Designing a minibinder for a GNAT family N-acetyltransferase

The target is a GNAT family N-acetyltransferase from Bacillales. Its site combines a hydrophobic patch, formed by helices and strands, with polar side chains and loops that offer backbone hydrogen bonds.

Target sequence: MIREILVSDAEEFLNLNKKLDLETKFMLYEENERTTSIEEQAKMIDSILNSYNSTIFVSQQESNLVGYILIHGGKMNRIKHKANLVIGILNKYCNKGIGRQLFQQTEDWAKTHGLKRLELSVMAHNKSAIALYKKMGFKIEGEQKCSLIVDGQIVDEYIMGKLL

Starting minibinder, 76 residues: SRRKRRKAEEMAAAIRAAVDPDDISITESTTSGTVTVDVEFLRLTREDVKKVKALRKEGGPFHLQQFGKIGFIQVS

Predicted complex (target, then binder):
């Protein structure tokens, strides 16, 4: 089921993100510094939901959250017409159409909330994600060379955008 | 809570001076009588984390949430 996040989802959203962190290598902080409480997670969700150009959609399977998309709208007048997207889906639930469902819900919401542009970053070697984003109408607009260094390895990223 | 609010304003100013202000949004909020400085980053970097962490009181609260390059840091 795809639905907009509720503040009451704070515990499950925190649990989802802890699992996603274990599946990724792109943490920007030392591991012992991730001490977010359920209360602080709820505060972040409330802050997002109180922003007119931002929200979170979640994918719920049974009683658990298995994926999300964050729609993070611009905060300044000149960029408030666009949003940056972040998507996270547990590896076990990839290739089950959840990504497409999250993106479709995002596009519908974005159009009704006056957004004109959606954008995201993706690792250049992530062929399956890039293929999905292209199917959802995103186009590669640029490449950030050496955007990340992960375990001593250079990771380039594509910048992808979609006009609504 | 006037003293706590003044300290939060001083911390917010220090954060703005230490990181790129074009990539952040700083707000102050109150939860259960505690004034928190909430910093949203469009593109959070490791250097930004180090700078904000260094500005908190030793042993003070530091909460980081990361979503791709987007970051939320909460300090008090």

All structures and binding effects here are computed predictions, not laboratory measurements. Each candidate makes one or more swaps in the reference, the best binder so far.

What does R46E+K69Y do?

Prediction: binding is far weaker. In the reference, binder Arg46 hydrogen-bonds to the backbone of target Met27, and binder Lys69 forms a salt bridge with target Glu157. The candidate cannot be placed reliably. Losing positive charge may matter, but the swaps cannot be judged separately.

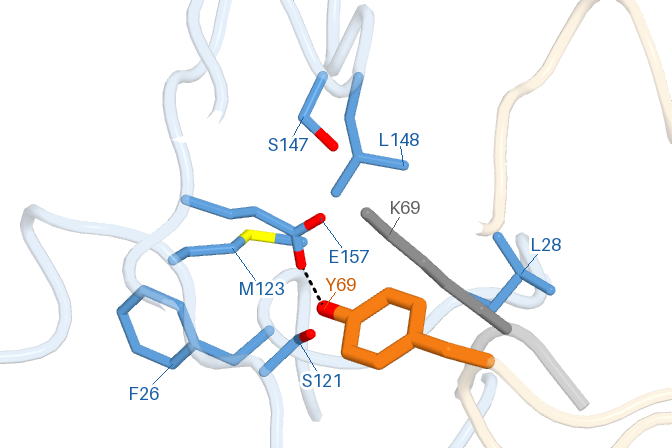
K69Y near target Ser147 and Glu157, with the old side chain gray, the new one orange and target residues blue. In every panel, a dashed line is a polar contact in that particular model; the discussion ignores those that don't recur across predictions.

How does R46F+Q65K fare?

Prediction: much weaker binding, with no dependable pose. Besides replacing Arg46, this removes binder Gln65, which hydrogen-bonds to target Gln41 and the Glu40 backbone. Lysine cannot both donate and accept hydrogen bonds as an amide does, which may contribute.

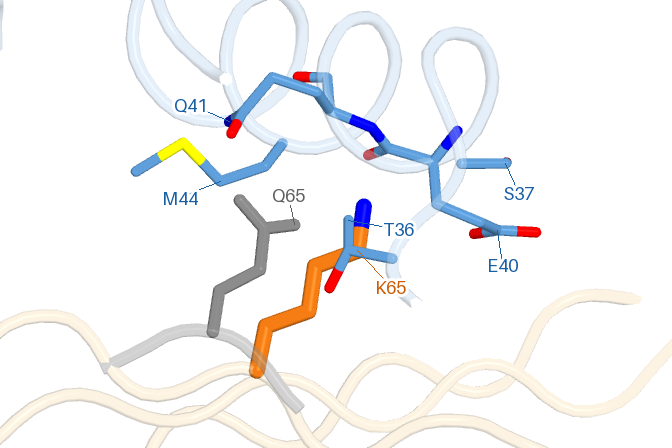
Q65K overlaid on the reference pose, near target Thr36, Glu40 and Gln41.

What follows from H63N+F67A?

Prediction: binding weakens greatly, and placement is uncertain. Binder His63 originally bonds to the backbone of target Thr35, while binder Phe67 rests against target Phe13, Met44, Tyr68, Leu70 and Val86. Alanine probably leaves that hydrophobic patch unfilled, though either swap could be responsible.

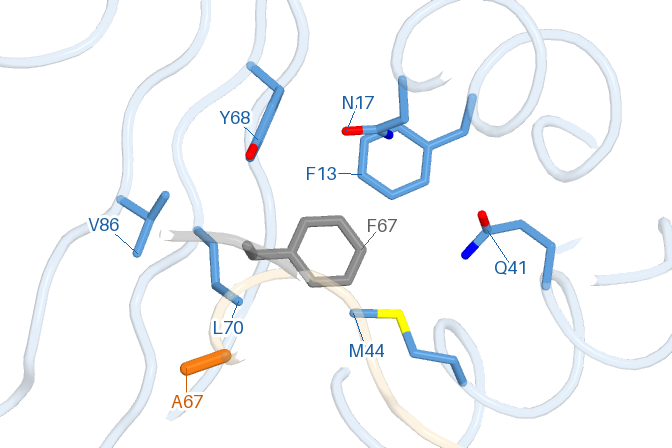
F67A overlaid on the reference pose, among target Phe13, Met44 and Leu70.

What about D38S?

Prediction: binding is stronger, and this becomes the reference. On the binder's second strand, Asp38 gives up a salt bridge to target Lys43, and serine makes no lasting contact. Binder His63 and Leu64 gain contacts with target Thr36 and Thr35, respectively, so the third strand may settle better.

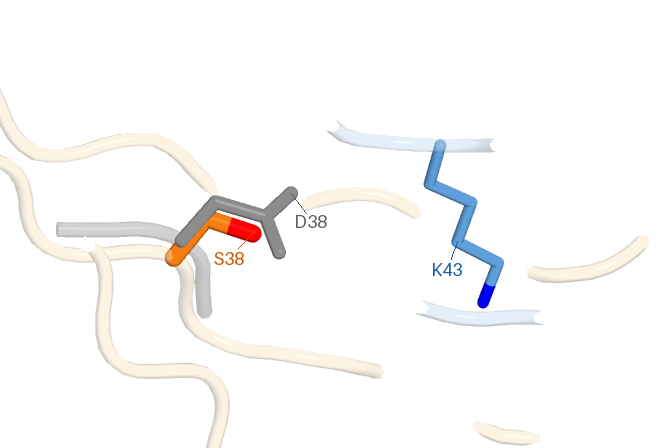
D38S beside target Lys43.

How does Q65L+F72L compare?

Prediction: far weaker binding, without a trustworthy pose. Leucine cannot make the side-chain hydrogen bonds of binder Gln65, and it offers less surface than binder Phe72, which covers target Met44 and Ile48 from the fourth strand. Either loss could account for the result.

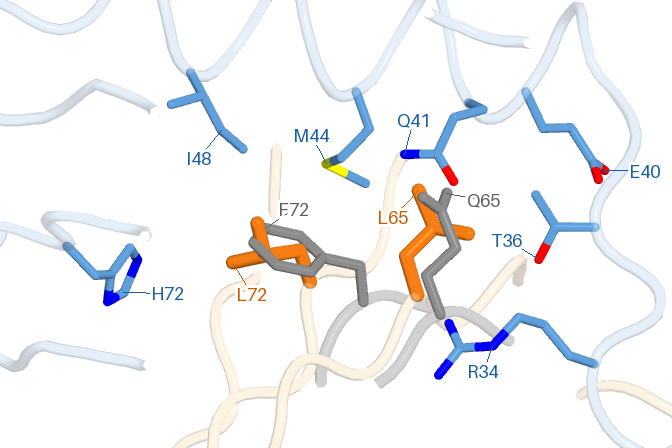
Q65L+F72L near target Gln41, Met44 and Ile48.

What happens with R46K+F67W?

Prediction: binding is much weaker, and no clear arrangement emerges. In the reference, binder Arg46 contacts target Leu28 and Tyr29, and binder Phe67 occupies the hydrophobic patch. Tryptophan may be too bulky there, but its effect is not isolated.

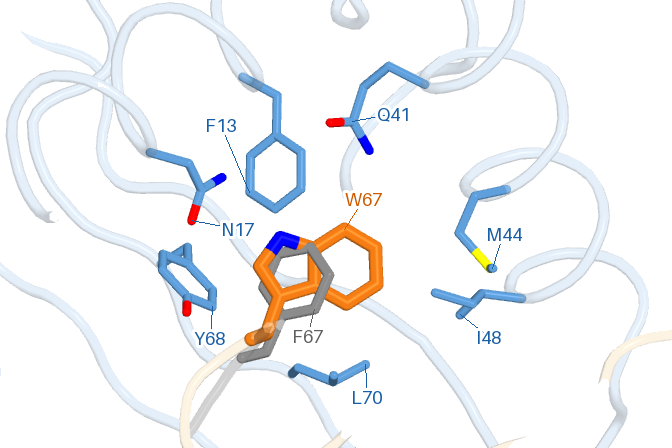
F67W among target Phe13, Asn17, Met44 and Leu70.

What does H63Q+F67Y change?

Prediction: binding strengthens, and both swaps carry forward. Binder Tyr67 keeps the ring against target Phe13, Asn17 and Met44, trading other packing for a hydrogen bond to Gln41. Binder Gln63 bonds to target Thr36 in place of the Thr35 backbone, and binder Arg43 gains a salt bridge to target Glu157. Tyrosine's hydroxyl plausibly suits the patch's polar edge, although neither swap can take sole credit.

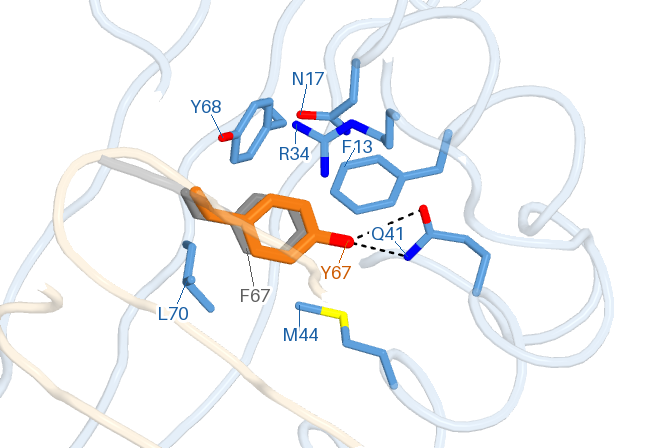
F67Y near target Phe13, Gln41 and Met44.

Where does E40I+Q63H+G71L lead?

Prediction: stronger binding, giving a new reference. Binder Ile40 keeps the packing on target His72 without glutamate's hydrogen bond. The restored binder His63 bonds to both Thr36 and Glu40 of the target, while binder position 71 has no stable contact before or after. The pose shifts, bringing binder Ser29 to target Asp46 and Asn50, so the benefit may be spread across the interface.

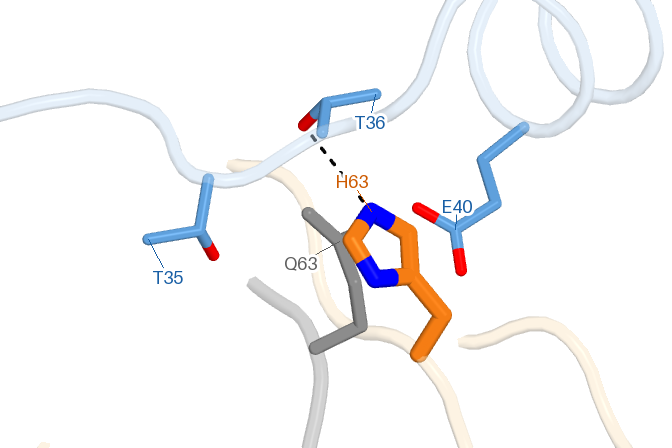
Q63H beside target Thr35, Thr36 and Glu40.

What is the effect of D23E+G59R?

Prediction: binding is stronger, and the reference takes both swaps. On the binder's first strand, Asp23 only grazes target Ile79, whereas Glu23 lies against it and bonds to the backbone of target Lys75. The extra reach may help. Binder position 59 stays out of regular contact, though an indirect contribution is possible.

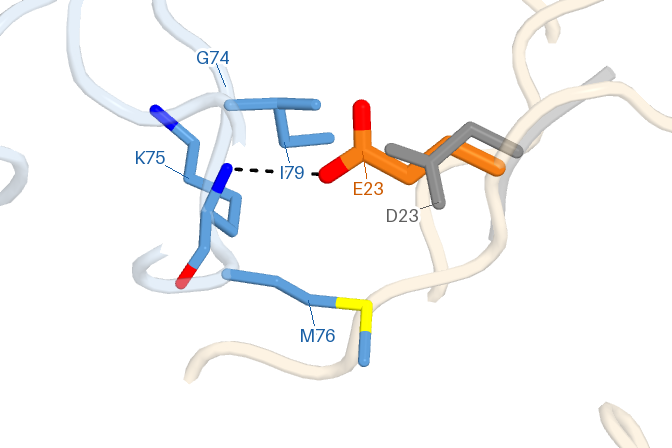
D23E near target Lys75 and Ile79.

How does L42R fare?

Prediction: binding is about the same, so the reference stays. Either residue in this binder loop bonds to target Gln144 through its own backbone, which probably explains why the side chain matters little.

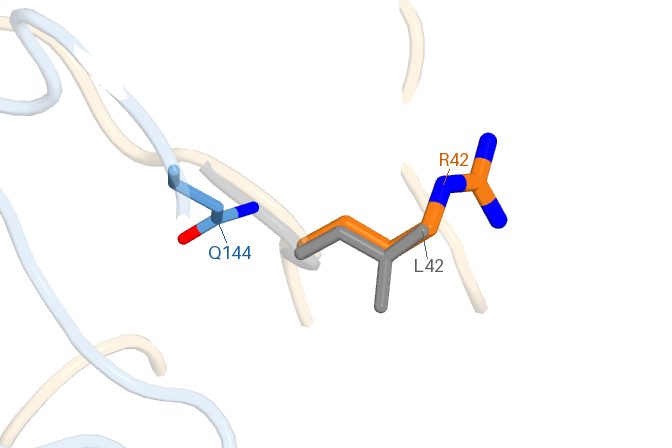
L42R beside target Gln144.

What comes of S29K+H63V?

Prediction: binding becomes far weaker. Binder Lys29 makes a salt bridge to target Asp46 but lacks serine's hydrogen bond to Asn50, and neighboring binder Thr30 and Ser32 lose their bonds to that helix. Binder Val63 also lacks histidine's bonds to target Thr36 and Glu40. The new charge pair apparently cannot replace these polar networks.

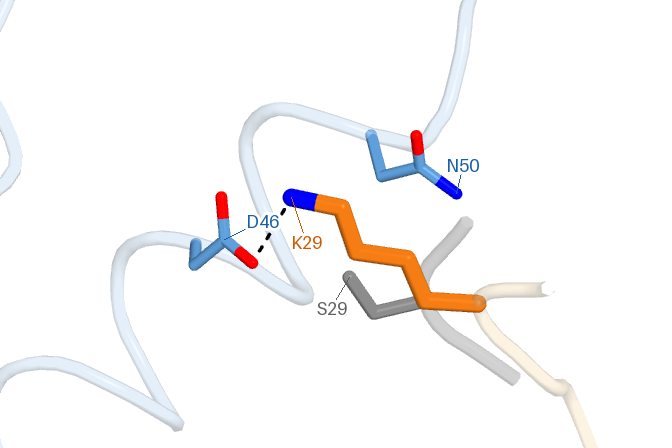
S29K near target Asp46 and Asn50.

What does R46P do?

Prediction: binding is essentially unchanged, and the swap is not kept. In the binder's second helix, Arg46 now has a salt bridge to target Glu30, which proline exchanges for packing against target Leu28. Arginine thus seems dispensable here, suggesting that the partner swaps may explain the earlier losses involving this position.

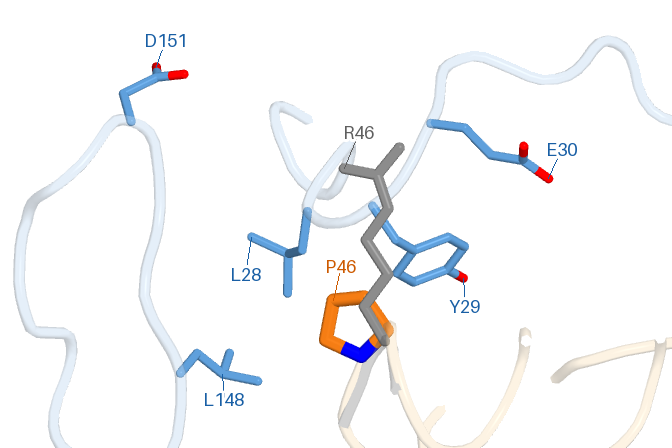
R46P near target Leu28, Tyr29 and Glu30.

How does T30S+T34I+Q65V compare?

Prediction: weaker binding. Binder Ser30 retains a side-chain bond to target Asn50 but loses the backbone one, and binder Ile34 sits more firmly on target Lys43. Binder Val65 merely brushes the site, without glutamine's bonds to target Glu40 and Gln41. That loss is a plausible cause, though not an isolated one.

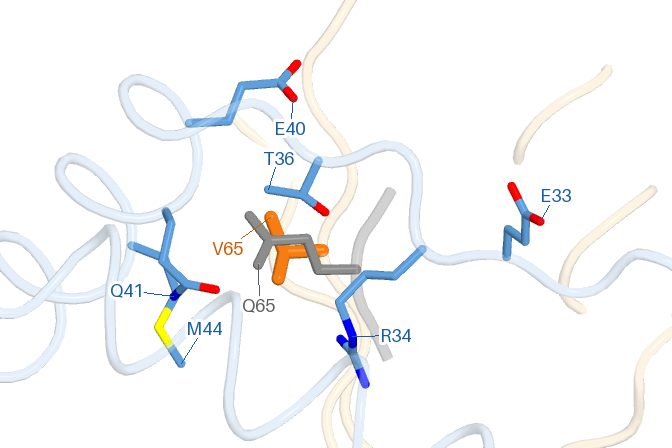
Q65V near target Thr36, Glu40, Gln41 and Met44.

What about R56L?

Prediction: binding is stronger, and the candidate becomes the reference. Neither side chain in the binder's second helix contacts the target consistently. Elsewhere, binder Ile70 regains packing on target Val86, and binder Gln74 bonds to the backbone of target Glu40. The contacts offer no direct explanation.

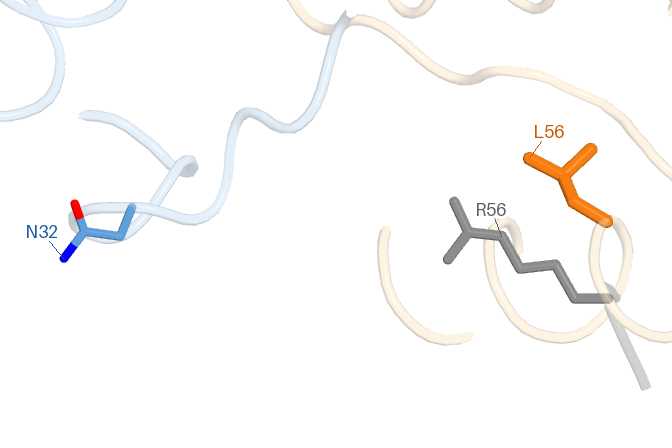
R56L with target Asn32.

What happens with E23V+Y67F+F72L?

Prediction: much weaker binding. Binder Val23 loses the bond to the target's Lys75 backbone, and binder Phe67 loses the one to target Gln41. Binder Leu72 keeps target Met44 but no longer reaches Ile48, Leu70 or His72. These polar and hydrophobic losses may add up.

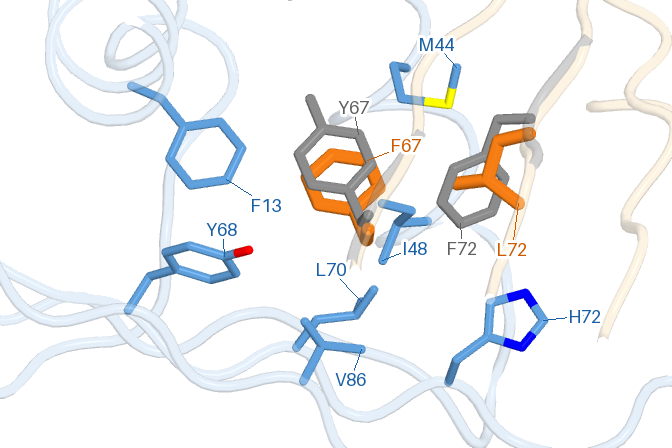
Y67F+F72L among target Phe13, Met44, Ile48 and Leu70.

What follows from Y67R?

Prediction: binding is far weaker, with no reliable placement. Binder Tyr67 nestles against target Phe13, Met44 and Leu70 while bonding to Gln41. This single swap shows that the position matters, probably because a flexible, charged side chain fits poorly in a largely hydrophobic space.

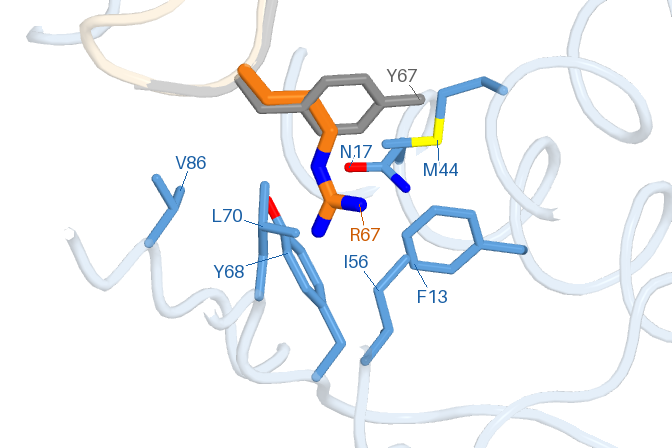
Y67R overlaid on the reference pose, near target Phe13, Met44 and Leu70.

The best design overall is the reference reached with R56L. It carries D23E+D38S+E40I+R56L+G59R+F67Y+G71L, with position 63 back to histidine. Its predicted binding is far stronger than the starting design's, and its interface is modelled with confidence.

Final sequence: SRRKRRKAEEMAAAIRAAVDPDEISITESTTSGTVTVSVIFLRLTREDVKKVKALLKERGPFHLQQYGKILFIQVS

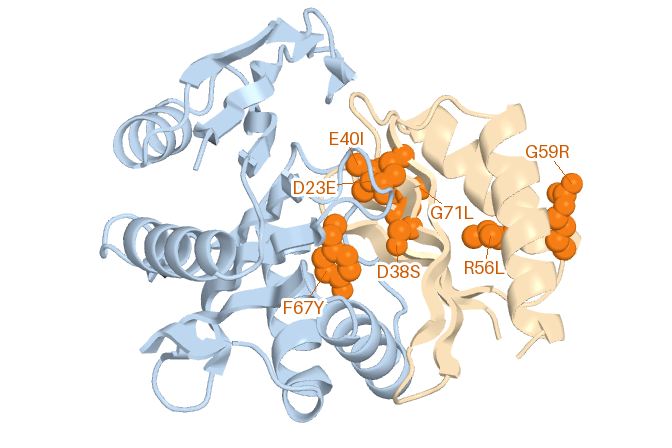
The whole final complex, with the target pale blue, the binder pale orange and side chains that differ from the start as orange spheres.

The predictions favor an interface centered on the binder's third and fourth strands. Aromatic rings at binder positions 67 and 72 cover the hydrophobic patch around target Met44, with Tyr67 also reaching target Gln41. Beside them, binder Gln65 and His63 supply hydrogen bonds to target Thr36, Glu40 and Gln41. At the edges, the favored binder has small polar Ser29 and Thr30 facing target Asp46 and Asn50, Glu23 reaching target Lys75, and Ile40 against target His72. Binder Ser38 and Leu56 are each favored without lasting contacts, while positions 42 and 46 each tolerate a very different residue.

The clearest thing to avoid is arginine at binder position 67. The predictions also disfavor candidates that put alanine or tryptophan there, shrink Phe72, replace Gln65, or strip hydrogen bonds from positions 29 and 63, though those lessons rest on combined swaps.